# Tracing a nanobody interface with Tsi6

The starting design was a 122-residue nanobody modelled against a Tsi6 domain-containing protein from Pseudomonas. Every structure here was computed, and every effect on binding is a call based on how a predicted interface scored, with nothing measured.

Target sequence: MITIRSTQMDALQRERYLKYARRLVPEVQNSCSVMVQAETENTLLEKILLNLQQAEQYGLFEDRHTKVFVECCFLLGADFHLQPDINKVLNSEGLTADMKVFQMLKKIDASFI

Starting nanobody: QVQLVESGGGLVQPGGSLRLSCAASGFTSVIISMGWYRQAPGKQRELVARFIRWGLTNYADSVKGRFTISGDNAKNTVYLQMNSLKPEDTAVYYCNARAVTSPGSPELYDYWGQGTQVTVSS

This is the structural model for those sequences.
Amino acid sequence: MITIRSTQMDALQRERYLKYARRLVPEVQNSCSVMVQAETENTLLEKILLNLQQAEQYGLFEDRHTKVFVECCFLLGADFHLQPDINKVLNSEGLTADMKVFQMLKKIDASFI
Amino acid sequence: QVQLVESGGGLVQPGGSLRLSCAASGFTSVIISMGWYRQAPGKQRELVARFIRWGLTNYADSVKGRFTISGDNAKNTVYLQMNSLKPEDTAVYYCNARAVTSPGSPELYDYWGQGTQVTVSS
Repeated sequence: MITIRSTQMDALQRERYLKYARRLVPEVQNSCSVMVQAETENTLLEKILLNLQQAEQYGLFEDRHTKVFVECCFLLGADFHLQPDINKVLNSEGLTADMKVFQMLKKIDASFI
Repeated sequence: QVQLVESGGGLVQPGGSLRLSCAASGFTSVIISMGWYRQAPGKQRELVARFIRWGLTNYADSVKGRFTISGDNAKNTVYLQMNSLKPEDTAVYYCNARAVTSPGSPELYDYWGQGTQVTVSS
């Protein structure tokens, strides 16, 4: 019965991951408003899941970091993180998650001015 | 019809304080940041302070430690608390908002207020 227990643990982990992504749907609908108004809840969920997977590849796991990353994807475009200056920050092995988000936001701010 | 309305300017003695407010209305877009610029007679408009959603702030070196910007994303409002005012701070202060529009193909737009006069003199 080890196989049955391993499968139940995988399903529980997957369900917790999806539960987190589902909580972000209404938060994104509120914070990104008009930018996502044409999206269904299902299409938002799918996009949020992809954005979360990308954030994890950059070492961003905590809610306060991943929410910012997800919102940037909807506000600035899904590929915002591929801009050279931003991508270099996100791939830095010498920066904490806090510093990655802080430096990312500074680069975004500089692009407006 | 987007509008940025500044308030709180006026005449104050050196060392005094003023609090500027800027309220944005009529937006059908998402505001990314709001801020204050100033322009003295014969000079170019310069950045004073910006408030970026998610809590990031940016200040000109000349105002660090004296001015504080704060914002409320839910109300599309930004405030500038100006303390220890100097004659060099005399200028017209302009509110700015930067917003994104066009879902799927984001476009960035700048919006400007009409300005509010701040005069620091004996």

Numbering runs sequentially along each chain, without an antibody scheme. Residues belong to the nanobody unless marked as the target's.

The nanobody lay across a largely helical surface. In CDR1, V30 and I32 flanked target L75. In CDR2, W54 nestled among target V68, E71, C72, L75 and L105, with L56 nearby on target F102. CDR3 reached from target M35, through V100, P103 and P106, to target F112, through R98 and L108. Each step modified the best design so far, called the parent.

## Step 1: R53K+D110V

R53 in CDR2 hydrogen-bonded to the backbone of target S31 and leaned on target L75, while D110 in CDR3 had no persistent contact. The pair gave a predicted gain and was carried forward.

K53 kept target L75 but lacked the hydrogen bond in this model, and V110 made no lasting contact. I52 newly reached target L105 and F112, and W54 reached target L76. Closer nonpolar packing may explain the gain, though neither substitution was isolated.

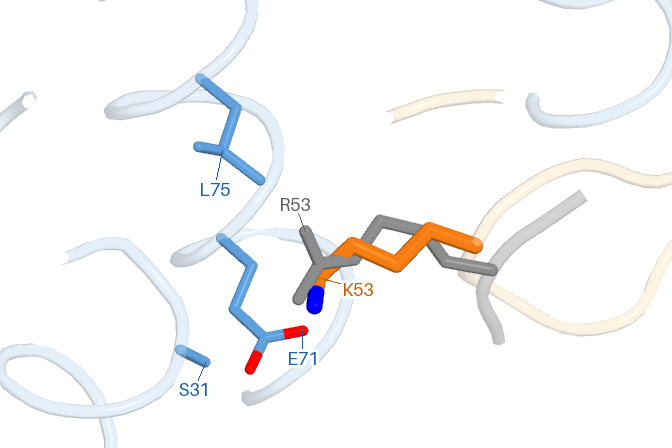
R53K beside target S31, E71 and L75, with the old side chain gray, the new one orange and target residues blue. Only one of the repeated predictions is pictured each time, with dashes for its possible hydrogen bonds; the discussion ignores those that don't recur across predictions.

## Step 2: L108R+V110S

Both positions lie in CDR3, where L108 rested against target F112 and V110 made no lasting contact. The calculation favored the variant, which became the parent.

R108 preserved the contact with target F112 and added hydrogen bonds to target Q83 and S111, while S110 grazed target I113. S33 and R98 gained hydrogen bonds to target D109. Arginine plausibly suits this spot because its stem can cover a ring while its tip reaches polar groups.

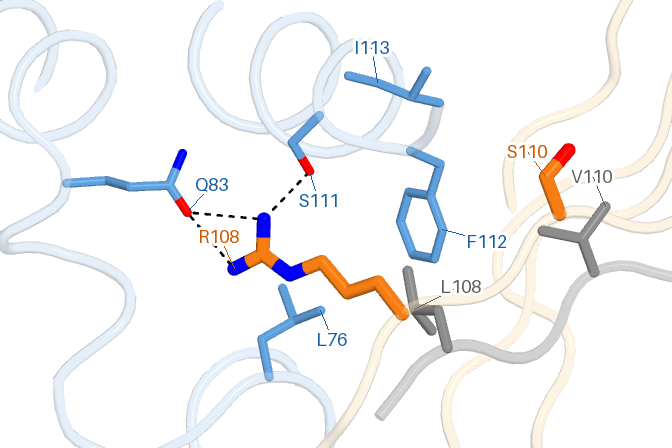
L108R+V110S with target L76, Q83, S111, F112 and I113.

## Step 3: I32L+S110F

I32 bridged target L75 and F112, and S110 only brushed target I113. The result was a predicted loss, so the parent stayed.

L32 kept the same partners, and F110 lay against target F112 and I113. However, the hydrogen bonds from S33 and R98 to the side chain or backbone of target D109 loosened. The new shapes may have shifted the loops enough to outweigh the added packing.

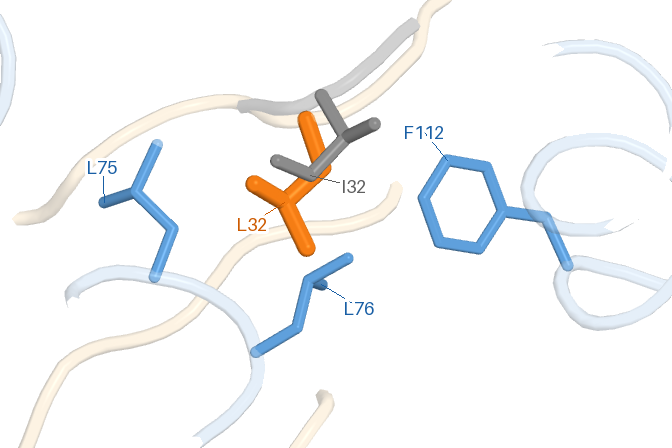
I32L with target L75, L76 and F112.

## Step 4: V30I+R108W

V30 touched target M35 and L75, while R108 bonded to target Q83 and S111 and covered F112. This pair was strongly disfavored by the calculation and dropped.

I30 traded target M35 for C32 and V34. W108 met target L76 and F112 without arginine's hydrogen bonds, and S33, K53 and R98 also lost hydrogen bonds. Extra bulk at either position may have disturbed the fit.

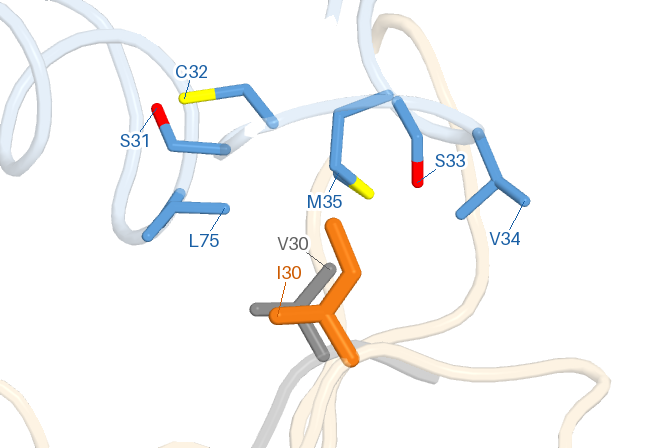
V30I with target S31 through M35 and L75.

## Step 5: I32D+R50H

I32 sat between target L75 and F112, and R50 in CDR2 formed a salt bridge with target D109 in the parent. A large predicted loss ruled the variant out.

The complex could not be modelled reliably, so its contacts cannot be read. A carboxylate between nonpolar side chains should be costly, and the shorter, mostly neutral histidine is a poor replacement in a salt bridge. Either could have been responsible.

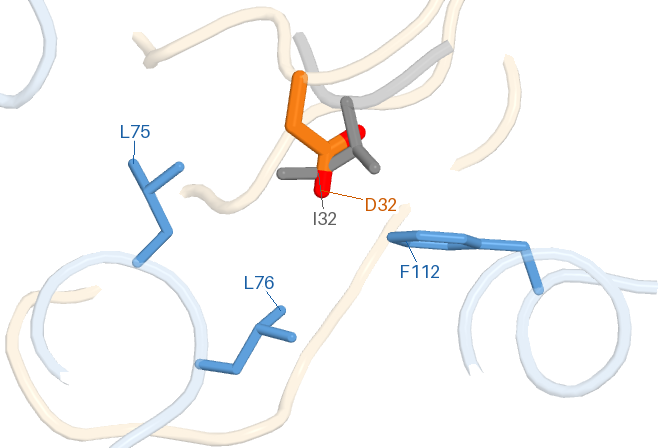
I32D with target L75, L76 and F112.

## Step 6: L56K+P103K

L56 lay against target F102 and L105, and P103 against target M35. The calculation heavily disfavored the two lysines, and the parent stood.

K56 retained only target F102, while K103 found no stable partner. V30 also lost target M35. Both substitutions put charge on nonpolar patches, and K56 may additionally have been unwelcome near target K106.

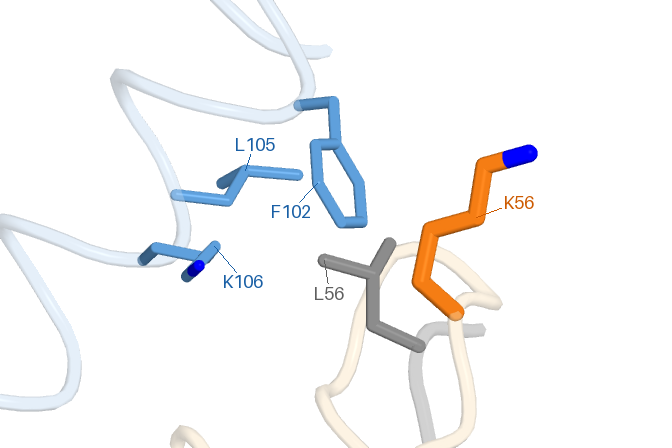
L56K with target F102, L105 and K106.

## Step 7: R50L+Y109F

R50 paired with target D109, whereas Y109 in CDR3 just skimmed target F112. Predicted binding fell, and neither substitution was kept.

L50 still touched target D109 but could not balance its charge. F109 remained as marginal as the tyrosine, which makes the missing salt bridge the likelier cause.

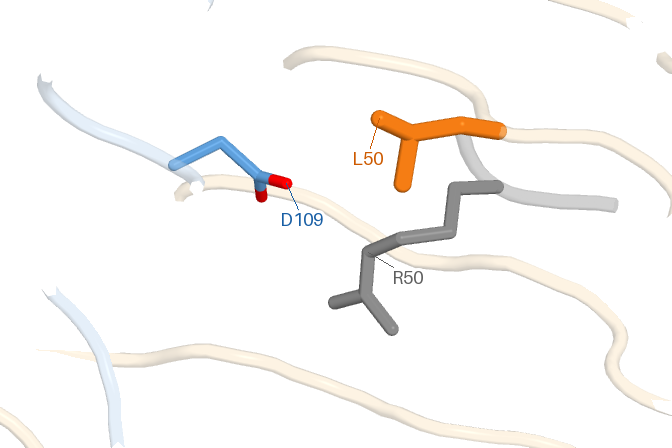
R50L with target D109.

## Step 8: S29M+R108M

S29 in CDR1 grazed target V34, and R108 engaged target Q83, S111 and F112. The prediction was essentially unchanged, and the parent was retained.

M29 stayed peripheral. M108 kept target F112 without the hydrogen bonds, and S33 and R98 lost bonds to target D109, while framework Y37 gained one to the backbone of target I113. Those lost bonds were apparently replaceable, so their absence alone cannot explain the losses at other steps.

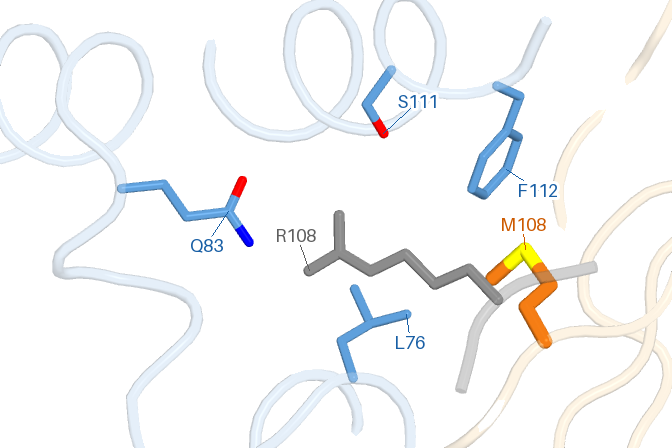
R108M with target L76, Q83, S111 and F112.

## Step 9: F27I+I32V

In CDR1, F27 brushed target V34 and I32 spanned target L75 and F112. The calculation showed no clear preference, leaving the parent in place.

I27 was similarly marginal. V32 held target F112 but fell short of L75, while V30 picked up target C32. Valine shares isoleucine's branching near the backbone, which may be why the smaller residue was tolerated.

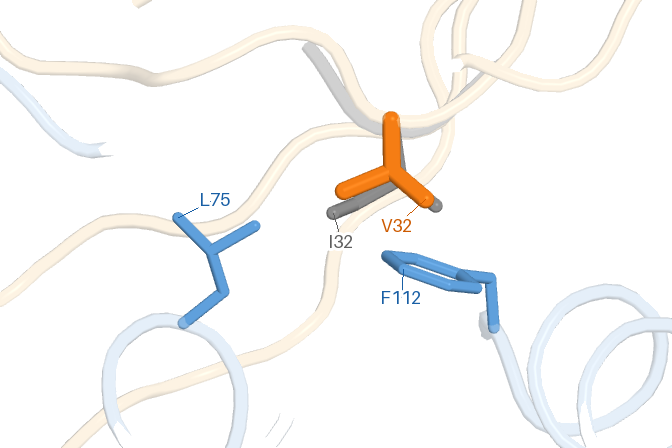
I32V with target L75 and F112.

## Step 10: W54L+Y109E

W54 contacted target V68, C72, L75 and L105 and hydrogen-bonded to target E71. Y109 lay at the fringe of target F112. Together the substitutions brought a predicted loss and were discarded.

L54 touched target E71, L75 and L105, but lost V68, C72 and the hydrogen bond. I32 and K53 also slipped off target L75. With E109 still peripheral, the likelier explanation is that leucine underfilled the space left by the indole.

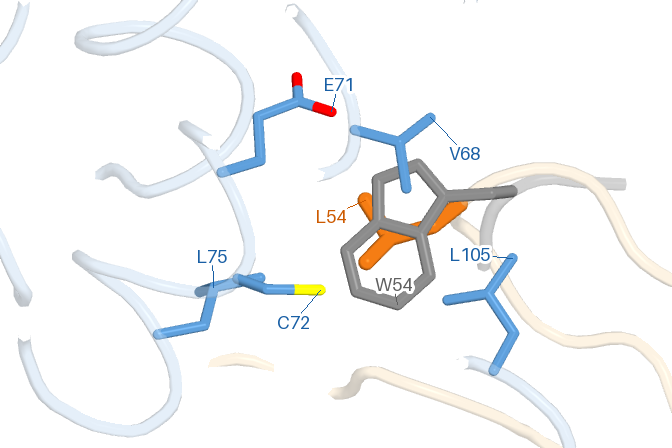
W54L with target V68, E71, C72, L75 and L105.

## Step 11: I32L+R108K

I32 contacted target L75 and F112, while R108 lay on target F112 and bonded to Q83 and S111. The variant was disfavored by the calculation and set aside.

L32 kept its partners, and K108 kept target S111 and F112 but missed Q83. The surrounding contacts shifted just as in step 3, which also contained I32L. Since methionine had been tolerated at 108, leucine's shape at 32 is a reasonable suspect, though it was never tested alone.

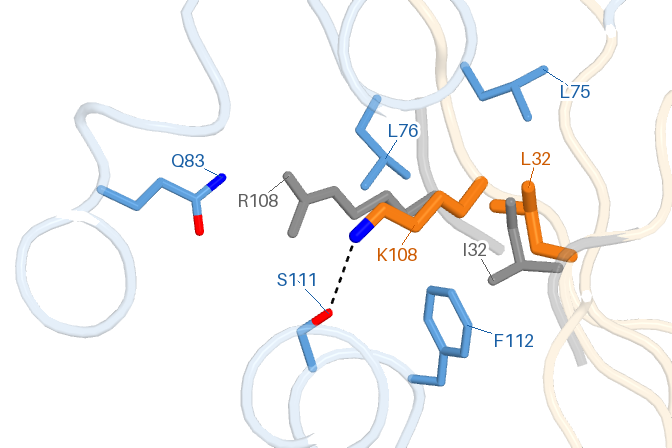
I32L+R108K with target L75, L76, Q83, S111 and F112.

## Step 12: R98H+P103Y

R98 held target D109 through a salt bridge and a backbone hydrogen bond, and also touched target F112. P103 rested on target M35. A predicted loss followed, and the parent remained.

H98 kept only target F112, and Y103 had no consistent partner. V30 lost target M35 and V100 lost target L75. Both ends of the CDR3 footprint seemed to suffer, so the cost cannot be assigned to one substitution.

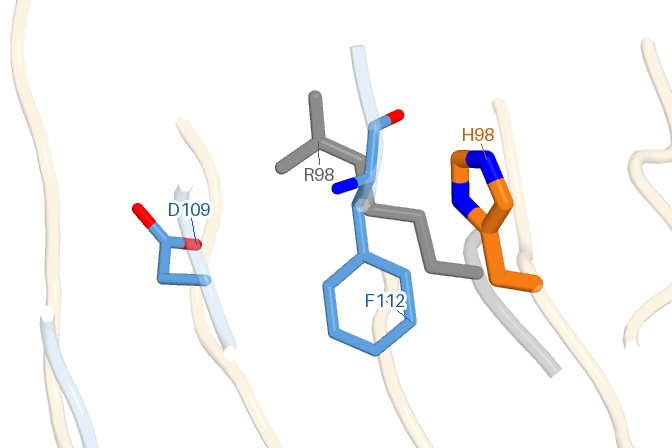
R98H with target D109 and F112.

## Step 13: P106S+S110D

P106 in CDR3 fitted against target M35, L75, L76 and G77, while S110 grazed target I113. The calculation disfavored this pair, and it was not kept.

S106 made no sustained contact, although D110 did settle against target I113. Proline probably contributed both a compact nonpolar surface and a constrained backbone, neither of which serine supplies.

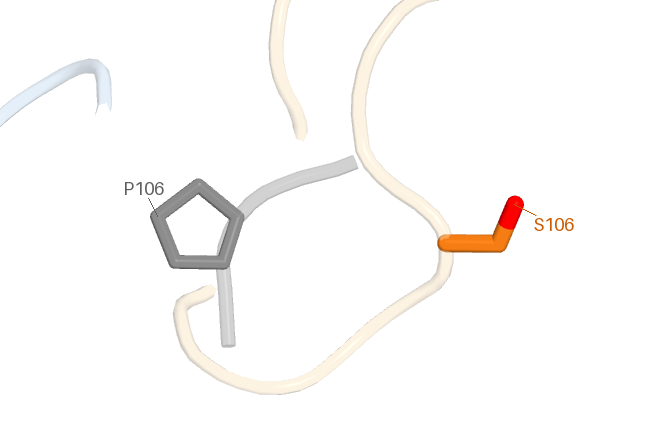
P106S, with the old binder laid onto the new pose and no target residue close enough to draw.

## Step 14: R50N+W54I

R50 supplied a salt bridge to target D109, and W54 filled the site around target C72 while bonding to E71. The predicted loss was large, and the parent carried on.

N50 offered target D109 a neutral hydrogen bond, and I54 retained only target L75 and L105. K53 lost its hold on target S31 and L75. Weakening the charge pair and the aromatic anchor together probably left CDR2 poorly secured.

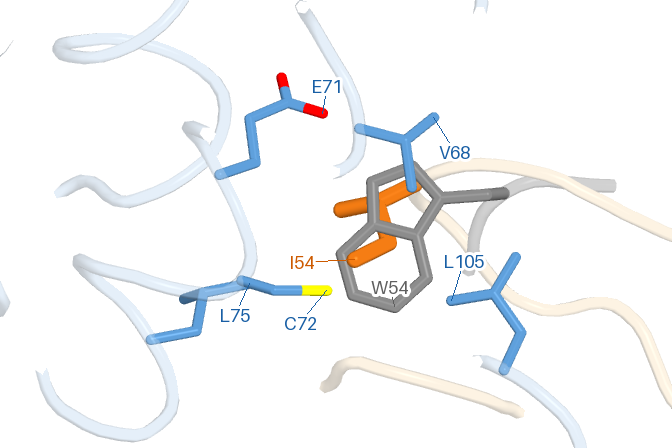
W54I with target V68, E71, C72, L75 and L105.

## Step 15: I52L+P106G

I52 in CDR2 leaned on target D109, and P106 touched target M35, L75, L76 and G77. The variant was rejected with a large predicted loss.

L52 kept target D109 and added L105, but G106 merely skimmed target L76. As with serine, removing the proline ring stripped away contacts, and glycine may have loosened the loop further. A contribution from I52L cannot be excluded.

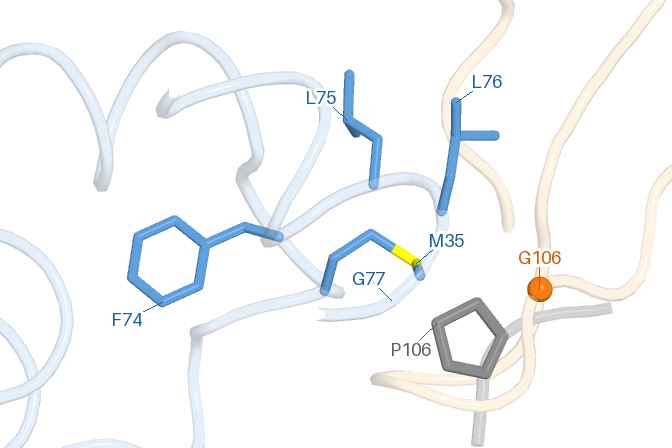
P106G with target M35, F74, L75, L76 and G77.

## Step 16: W54Q+R108Q

W54 occupied its mostly nonpolar site beside target E71, and R108 engaged target Q83, S111 and F112. The calculation came down strongly against the glutamines, so the parent was unchanged.

No trustworthy binding mode emerged. Glutamine can donate hydrogen bonds but lacks tryptophan's broad face, a likely problem given the other variants at 54. R108Q may have added to it.

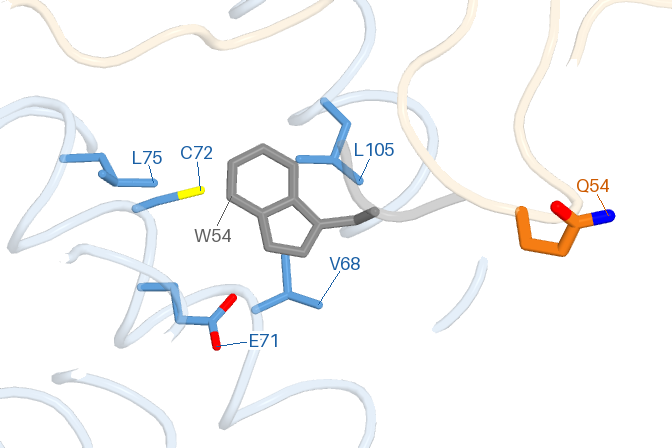
W54Q laid onto the earlier design's pose, with target V68, E71, C72, L75 and L105.

## Step 17: T28N+N58I

T28 in CDR1 grazed target V34, and N58 in CDR2 had no regular partner. This combination earned a predicted gain and became the parent.

N28 still only brushed target V34, I58 lightly touched target K106, and R50 added close contact with target D109. These small changes do not clearly explain the gain.

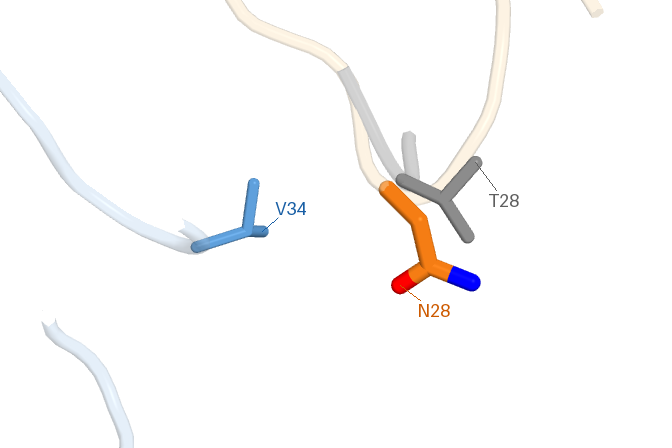
T28N with target V34.

## Step 18: V30N+S33I

In CDR1, V30 contacted target C32, M35 and L75, and S33 hydrogen-bonded to target D109. The outcome was a predicted loss, and the parent was kept.

N30 retained those neighbors and bonded to the backbone of target V34 and M35. I33 touched target D109 and F112 without a hydrogen bond, and K53 and R98 lost bonds to target S31 and D109. The new contacts may not have repaid burying an amide and crowding a carboxylate with a nonpolar group.

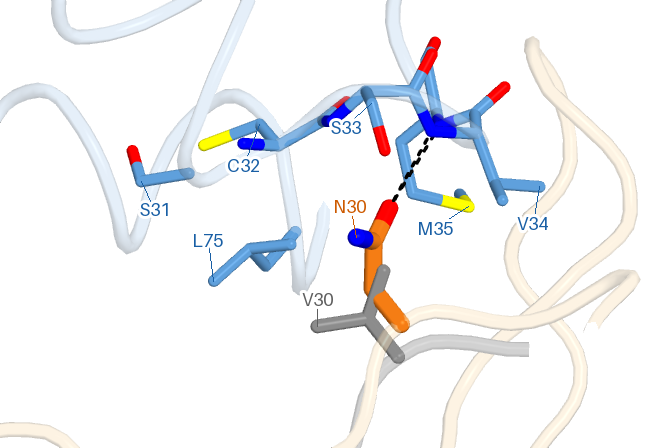
V30N with target S31 through M35 and L75.

## What this target wants from a binder

The best design came from step 17 and carried T28N, R53K, N58I, L108R and D110S. It showed a large predicted gain over the start, with a confidently modelled interface.

Final nanobody: QVQLVESGGGLVQPGGSLRLSCAASGFNSVIISMGWYRQAPGKQRELVARFIKWGLTIYADSVKGRFTISGDNAKNTVYLQMNSLKPEDTAVYYCNARAVTSPGSPERYSYWGQGTQVTVSS

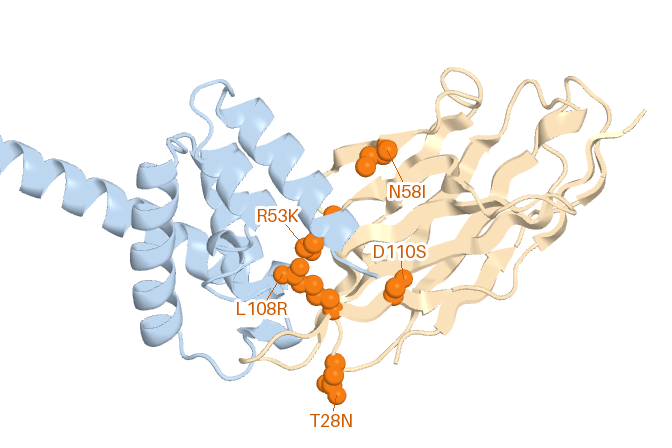
The whole final complex, with the target pale blue, the binder pale orange and side chains that differ from the start as orange spheres.

Because substitutions came in pairs, the preferences at individual positions are inferences. The predictions favor close nonpolar coverage of target M35, L75 and F112: valine at 30, isoleucine or valine at 32, and prolines at 103 and 106, with V100 alongside. They favor tryptophan at 54, which combines broad packing with a hydrogen bond to target E71, and leucine at 56 against target F102.

Around that core, the predictions favor arginines at 50 and 98 and serine at 33, all facing target D109. K53 lay against target L75 and, in the final model, bonded to target S31. Position 108 seems to suit a long, flexible side chain over target F112, with arginine retained and methionine tolerated. Peripheral positions such as 27, 28, 29 and 58 appear to offer more freedom.

The calculations argue against shrinking W54, replacing either proline, removing the positive charges beside target D109, or placing charge on the nonpolar patches. Leucine at 32 and tryptophan at 108 also appeared only in disfavored variants, a reminder that a nonpolar side chain still has to fit.